Design review of a minibinder against a Sphaerotilaceae PIN domain-containing protein

The starting binder covered a surface of helices and loops on a PIN domain-containing protein from Sphaerotilaceae, where leucines and aromatic side chains lay among arginines. The binder, 71 residues in three helices, met it through helix 1, the loop after helix 2 and the start of helix 3. All structures and binding effects described here were predicted by computation, and none is an experimental finding.

Target sequence: MKAPTNDAVDVILDTNVVLDWLVFRHASGLAIGEAIEAGRLRWIVSPAMQEELTDVLGRLLHLPTLMRWAERHAPASQEVARLAQPVAAPAALPYPERLRCTDPDDQCFIDLAVSRRTPWLITRDHALRRLARRARAFGVAVVTPEGWAAAQDTAA

Starting binder sequence: GLEDLLERGDDILTRLEAAPDRATALRLAREALAVFEEAERRYPGAAVLEDPDSPYIDQKRRVEERIRANQ

This is the structural model for those sequences.
Amino acid sequence: MKAPTNDAVDVILDTNVVLDWLVFRHASGLAIGEAIEAGRLRWIVSPAMQEELTDVLGRLLHLPTLMRWAERHAPASQEVARLAQPVAAPAALPYPERLRCTDPDDQCFIDLAVSRRTPWLITRDHALRRLARRARAFGVAVVTPEGWAAAQDTAA
Amino acid sequence: GLEDLLERGDDILTRLEAAPDRATALRLAREALAVFEEAERRYPGAAVLEDPDSPYIDQKRRVEERIRANQ
């Protein structure tokens, strides 16, 4: 694995995008994973995001189909430990800087993104995507995996 | 997400294995197949659903066979 460079662009991934990459092996998730492995993206995680990943991955290990599929690949928990860059929980943001997500389980993603002015928050979740226009005021692009990939093509 | 659908599918399969009669087995097998087909419709491109070596492929085939056997 190539370590992130000083030129690496910070990214936040919602939990489902991480699962697409490390568990379900969806092409769009794998493309993001490749950029992280290459050091082009720096995948940052807060303690709340790590806790959610641990919970979801622990639950999925009990599903017979996913257990047998997972045996064919690097363990997802090991890949999180190897590739995620832990960062501190964001300081509380006062209104109007705090963008409220209608799904409270997803609030941690937008809070971290706004607090650190993270260039990319990659998600398919509609509650997070509804914040995309307001997130731009903080330098945050809230996009789908496909939207991220398309932006890479045009940035060349 | 897909994990929720696969969890539902596995739960139905557990109940299918314990089904007390033919009518219950048929109903549960049809429910499981419907969940698998929804997963495929909503998540095209997931290797867990499409790789020919994935245990999912064999599991879905067994559900289909169970439906035929109990009709």

Each mutant was made from, and compared with, the best design so far, called the current lead. Replaced residues always belong to the binder, and their contact partners to the target.

1. The first mutant had glutamate in place of Leu6, a helix 1 residue that rested against target Phe24 and Leu66. Predicted binding was greatly reduced, and no reliable pose emerged. A charge was probably a poor substitute for leucine against these hydrophobic side chains.

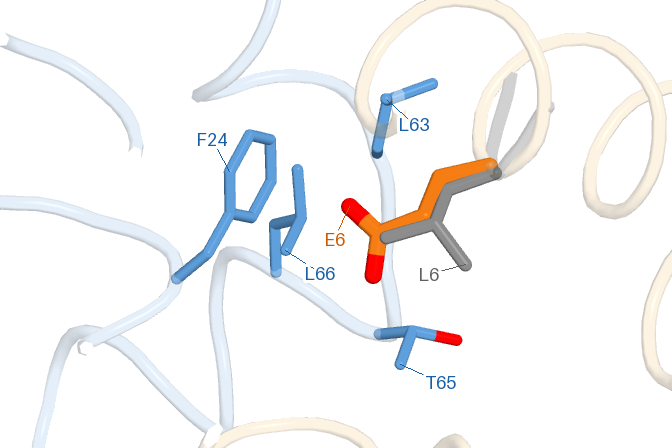
Glutamate (orange) in place of Leu6 (gray), overlaid on the earlier pose, with target Phe24, Leu63, Thr65 and Leu66 in blue. Only one of the repeated predictions is pictured each time, with dashes for its possible hydrogen bonds; a bond that most other predictions lack is treated as absent in the text.

2. Methionine went in place of Glu3 in helix 1, with isoleucine in place of Val48 and arginine in place of Asp53 in the loop. Glu3 had touched target Leu19, Phe24 and Leu60, Val48 had met Phe24 and Trp69, and Asp53 had made a backbone hydrogen bond to Arg72. The combination was predicted to strengthen binding and became the current lead. The pose shifted. Met3 lay against target Leu19, Val56, Arg59 and Leu66, Ile48 against Phe24, Thr65, Leu66 and Trp69, and Arg53 hydrogen-bonded to Phe24 and Arg68. Better hydrophobic coverage was a plausible cause, though no single replacement could be credited.

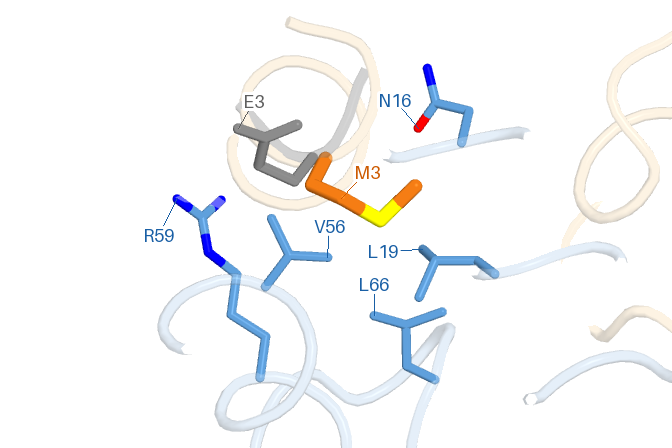
Methionine in place of Glu3, with the old binder overlaid on the new pose, near target Leu19, Val56, Arg59 and Leu66.

3. Alanine was tried in place of Ile57, a helix 3 residue without lasting target contact. Predicted binding was essentially unchanged, and the current lead was kept. Alanine also stayed clear of the target, which probably explained the indifference.

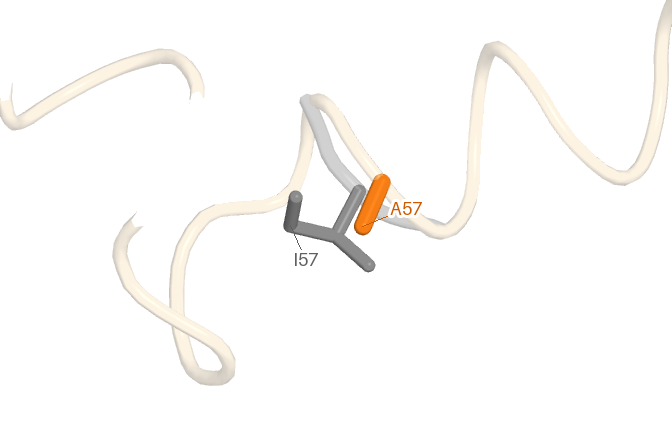
Alanine in place of Ile57, with no target residue near enough to show.

4. This mutant carried tyrosine in place of Leu2, leucine in place of Ala29 and asparagine in place of Arg53. Leu2 in helix 1 had touched target Asn16, Ala29 in helix 2 had no steady partner, and Arg53 had bonded to Phe24 and Arg68. The set was expected to reduce affinity sharply. Tyr2 additionally reached Leu19, but Asn53 only grazed Arg68, and binder Met3, Arg42 and Ile48 lost contacts. Those losses may have outweighed the added packing.

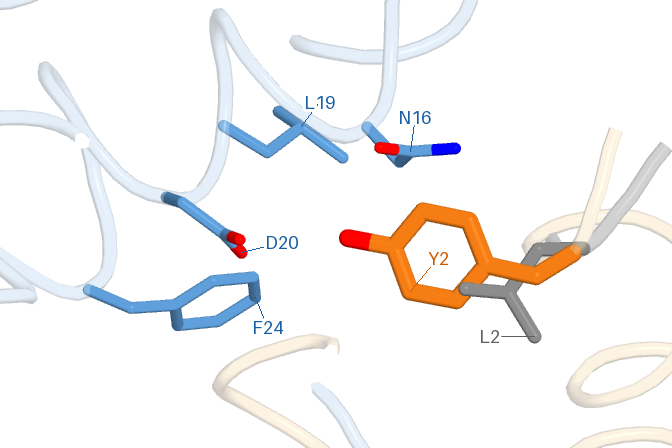
Tyrosine in place of Leu2, beside target Asn16, Leu19, Asp20 and Phe24.

5. Proline in place of Asp10 came with leucine in place of Ala47 and asparagine in place of Gln59. Asp10 in helix 1 and Gln59 in helix 3 had both hydrogen-bonded to target Thr65, while Ala47 in the loop had nestled against Phe24 and His26. Predicted binding fell steeply, leaving no dependable pose. Proline may have disturbed the helix, or leucine crowded the loop.

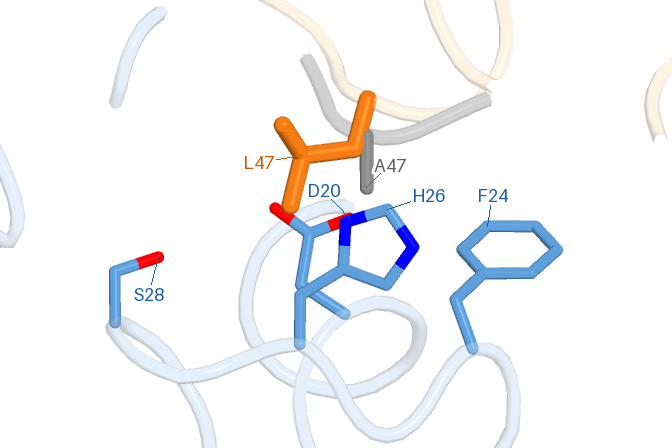
Leucine in place of Ala47, near target Asp20, Phe24, His26 and Ser28.

6. Next came glutamate in place of Asp4, serine in place of Ala47 and histidine in place of Ile48. Asp4 in helix 1 had formed a salt bridge with target Arg59, Ala47 had touched Phe24 and His26, and Ile48 had covered Phe24, Thr65, Leu66 and Trp69. These replacements were predicted to weaken binding greatly, and the binder could not be placed with confidence. More polar loop residues probably suited the hydrophobic patch poorly.

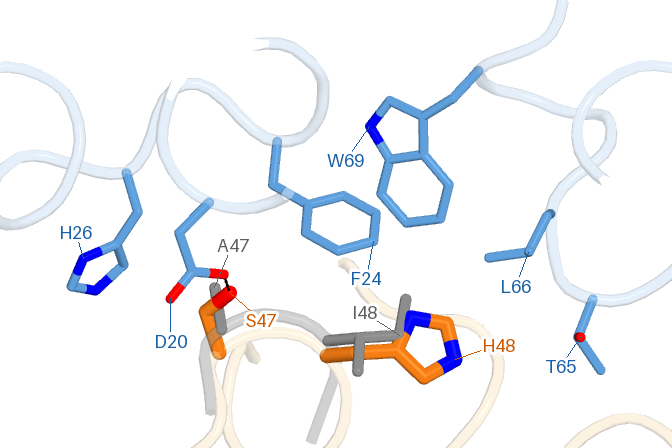
Histidine in place of Ile48 and serine in place of Ala47, with target Phe24, His26, Leu66 and Trp69.

7. Tyrosine stood in place of Gly1, serine in place of Asp10 and glutamate in place of Gly45. The terminal Gly1 had brushed target Asp103 and Asp105, Asp10 had contacted Leu63, Pro64 and Thr65, and Gly45 in the loop had made a backbone hydrogen bond to Arg124. Expected affinity was much lower, with no trustworthy pose. Lost backbone freedom at position 45 was one possible cause.

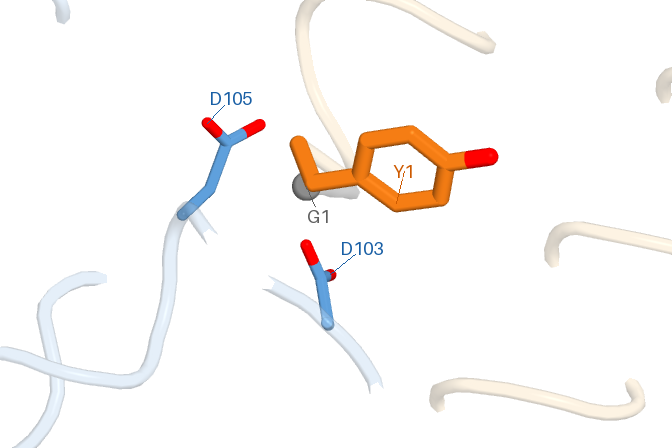
Tyrosine in place of Gly1, beside target Asp103 and Asp105.

8. This mutant combined arginine in place of Ala46, valine in place of Ile48 and serine in place of Gln59. Ala46 in the loop had skimmed target Asp20 and Arg124, Ile48 had covered the patch around Phe24, and Gln59 had bonded to Thr65. Predicted binding was strongly reduced and the pose uncertain. Valine and serine may have fallen short of their partners, or the new arginine may have been repelled by Arg124.

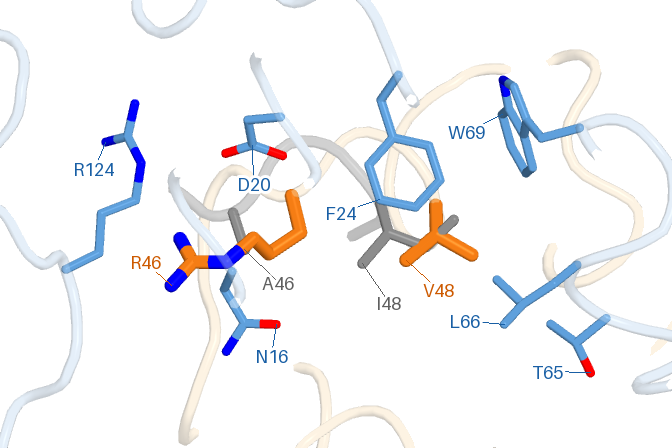
Valine in place of Ile48 and arginine in place of Ala46, with target Asp20, Phe24, Trp69 and Arg124.

9. Serine was put in place of Thr24 and leucine in place of Tyr43, both in helix 2, with asparagine in place of Arg53. Thr24 had lacked a steady partner, Tyr43 had leaned on target Asp125, and Arg53 had bonded to Phe24 and Arg68. The changes were expected to reduce affinity substantially and gave no reliable pose. Asn53 had also appeared in mutant 4, making it a suspect, though losing the aromatic ring could have mattered too.

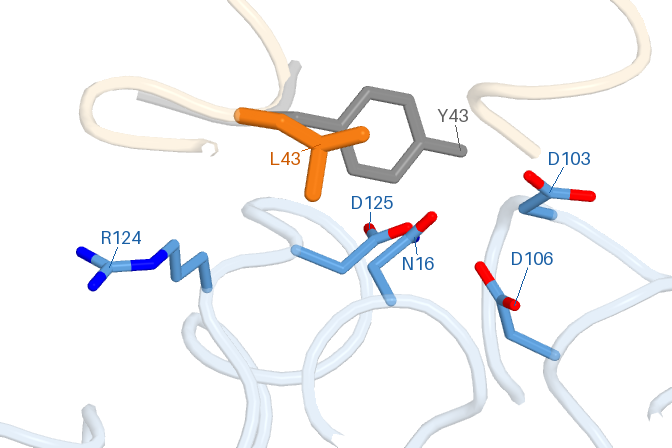
Leucine in place of Tyr43, near target Asp103, Asp106, Arg124 and Asp125.

10. Isoleucine in place of Leu2 accompanied asparagine in place of Asp10 and histidine in place of Gln59. Leu2 had touched target Asn16, and the other two had hydrogen-bonded to Thr65. Predicted binding was reduced. Ile2 still met Asn16, but Asn10 merely rested on Thr65 and His59 hardly reached it. Binder Ile48 also lost Thr65, suggesting a generally looser fit there.

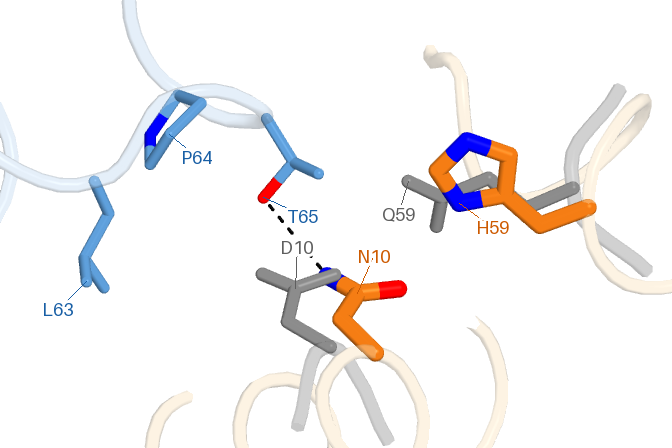
Asparagine in place of Asp10 and histidine in place of Gln59, with target Leu63, Pro64 and Thr65.

11. The replacements were valine in place of Arg41, glutamine in place of Arg42 and valine in place of Ala46. In helix 2, Arg41 had grazed target His126, while Arg42 had formed salt bridges with Asp103, Asp106 and Asp125. Ala46 had lightly met Asp20 and Arg124. Binding was predicted to weaken severely, and no convincing pose remained. Neutral glutamine probably could not stand in for arginine at this acidic cluster.

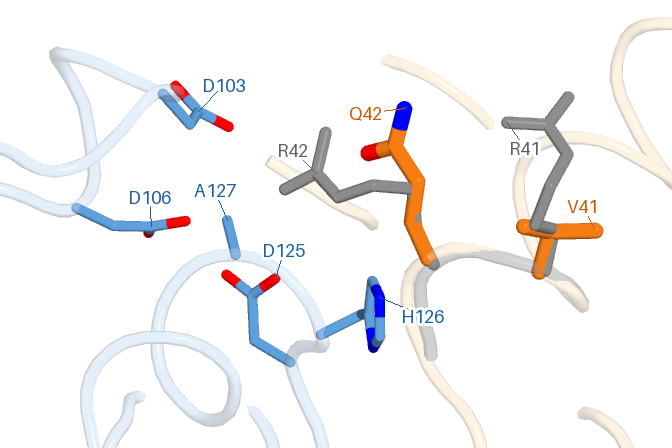
Glutamine in place of Arg42 and valine in place of Arg41, overlaid on the earlier pose, with target Asp103, Asp106, Asp125 and His126.

12. Methionine went in place of Leu2, alanine in place of Arg42 and glycine in place of Pro44. Leu2 had touched target Asn16, Arg42 had paired with the acidic cluster, and Pro44 in the loop had brushed Arg124. Expected affinity dropped markedly. Met2 kept the Asn16 contact and Gly44 remained peripheral, while Ala42 retained only a backbone hydrogen bond with His126. The missing salt bridges were the likeliest cause, although glycine may also have loosened the loop.

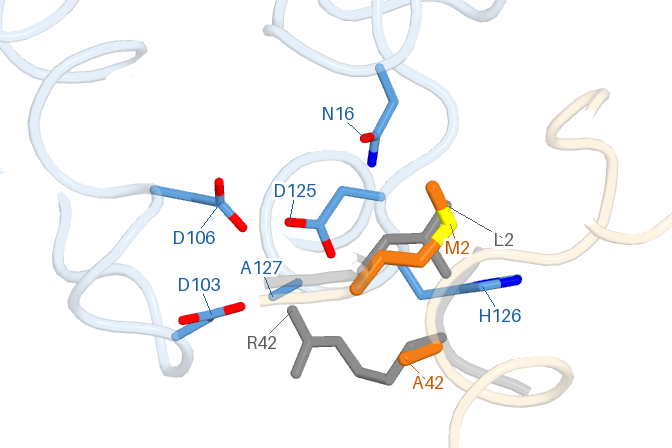
Alanine in place of Arg42 and methionine in place of Leu2, with target Asn16, Asp103, Asp106 and Asp125.

13. Arginine was tried alone in place of Ala47, which had sat against target Phe24 and His26. It was predicted to weaken binding. Arg47 lay against Asp20 and His26, giving up Phe24, and binder Arg42 lost its salt bridges to Asp106 and Asp125. The long side chain apparently disturbed the neighboring interface more than new hydrogen bonds from binder Gly1 and Tyr43 could offset.

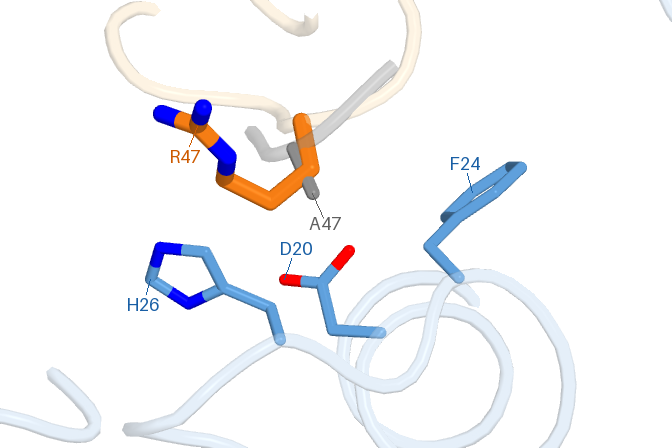
Arginine in place of Ala47, beside target Asp20, Phe24 and His26.

14. This mutant had tyrosine in place of Met3, which had lain among target Leu19, Val56, Arg59 and Leu66. Predicted binding was greatly improved, making it the current lead. Tyr3 packed against Leu19, Val56 and Leu66 and kept the backbone hydrogen bond to Arg59. No new partner explained the gain, but a rigid aromatic ring may have filled this hydrophobic site better than flexible methionine.

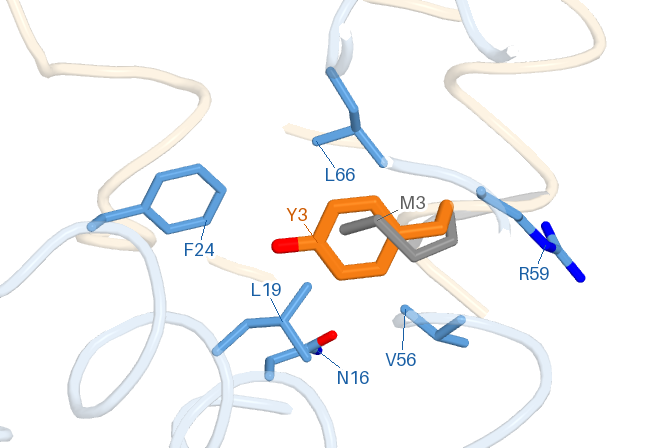
Tyrosine in place of Met3, among target Leu19, Phe24, Val56, Arg59 and Leu66.

15. Phenylalanine in place of Asp10 was combined with asparagine in place of Pro44 and glutamine in place of Arg53. Asp10 had contacted target Leu63, Pro64 and Thr65, Pro44 had by now rested on His126, and Arg53 had bonded to Phe24 and Arg68. The mutant was expected to enhance affinity and became the current lead. Phe10 lay on Pro64 without the Thr65 hydrogen bonds, Asn44 grazed Arg124, and Gln53 held Arg68 but not Phe24. Aromatic packing against proline may have outweighed the lost bonds, though no replacement was isolated.

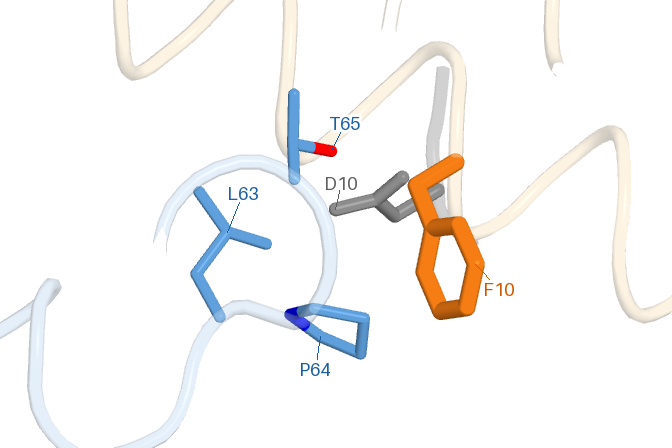
Phenylalanine in place of Asp10, beside target Leu63, Pro64 and Thr65.

16. Serine alone went in place of Gly45, which had made a backbone hydrogen bond to target Arg124. Predicted binding was greatly reduced. Ser45 lost that bond and scarcely reached Arg124. The loop probably needed a backbone shape or close approach that glycine allowed and serine hindered.

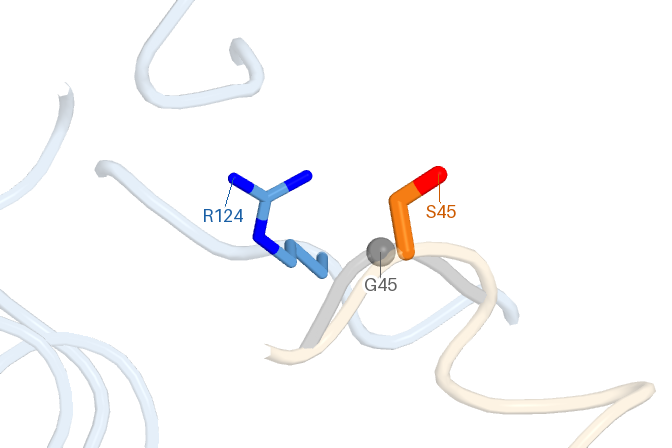
Serine in place of Gly45, beside target Arg124.

17. Arginine in place of Asp4 came with alanine in place of Arg42 and serine in place of Gly45. Asp4 had paired with target Arg59 while lying near Asp105, Arg42 had engaged the acidic cluster, and Gly45 had bonded to Arg124. A large reduction in affinity was expected, with no dependable pose. Serine alone had been enough for such a result, and removing the salt bridges probably added to it.

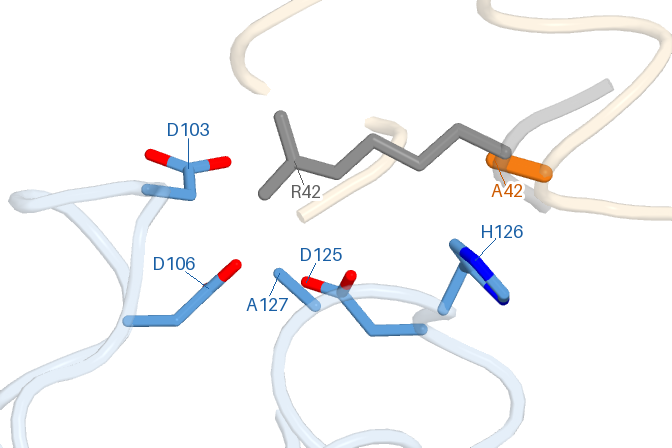
Alanine in place of Arg42, near target Asp103, Asp106, Asp125 and His126.

18. This mutant had alanine in place of Arg42, arginine in place of Tyr43 and serine in place of Ala47. Arg42 had bridged the target's acidic cluster, Tyr43 had leaned on Asp125, and Ala47 had contacted Asp20, Phe24 and His26. The set was predicted to weaken binding greatly, and its placement was unreliable. An arginine one position along apparently could not make up for the other changes.

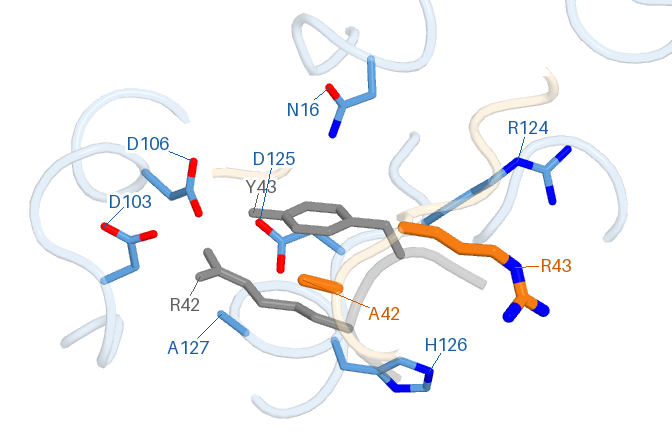
Alanine in place of Arg42 and arginine in place of Tyr43, overlaid on the earlier pose, with target Asp103, Asp106 and Asp125.

The best design was mutant 15, whose predicted binding was greatly improved over the start and whose interface was modelled with confidence. It carried tyrosine in place of Glu3, phenylalanine in place of Asp10, asparagine in place of Pro44, isoleucine in place of Val48 and glutamine in place of Asp53.

Final binder sequence: GLYDLLERGFDILTRLEAAPDRATALRLAREALAVFEEAERRYNGAAILEDPQSPYIDQKRRVEERIRANQ

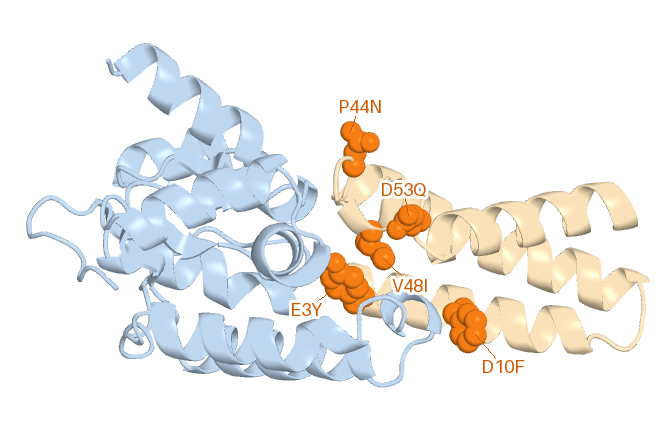
The final complex, with the target pale blue, the binder pale orange and side chains that differ from the start as orange spheres.

The predictions favored a binder that covered the target's hydrophobic patch and reached its acidic cluster. At the patch, single replacements supported tyrosine at binder position 3, against target Leu19, Val56 and Leu66, and leucine over glutamate at position 6. Isoleucine at 48, against Phe24 and Trp69, and phenylalanine at 10, against Pro64, had support only in combinations. At the cluster of Asp103, Asp106 and Asp125, the predictions favored arginine at 42. Every mutant lacking it fared far worse, though each carried other replacements too.

In the loop, small residues were preferred: glycine at 45 beside target Arg124 and alanine at 47 against Phe24 and His26. The best design also kept binder Asp4 and Glu7 paired with target Arg59, Tyr43 on Asp125 and Gln59 bonded to Thr65, none of them tested alone. The predictions argued against an acidic side chain at 6, a long charged one at 47, removal of the positive charge at 42, and even a side chain as small as serine at 45.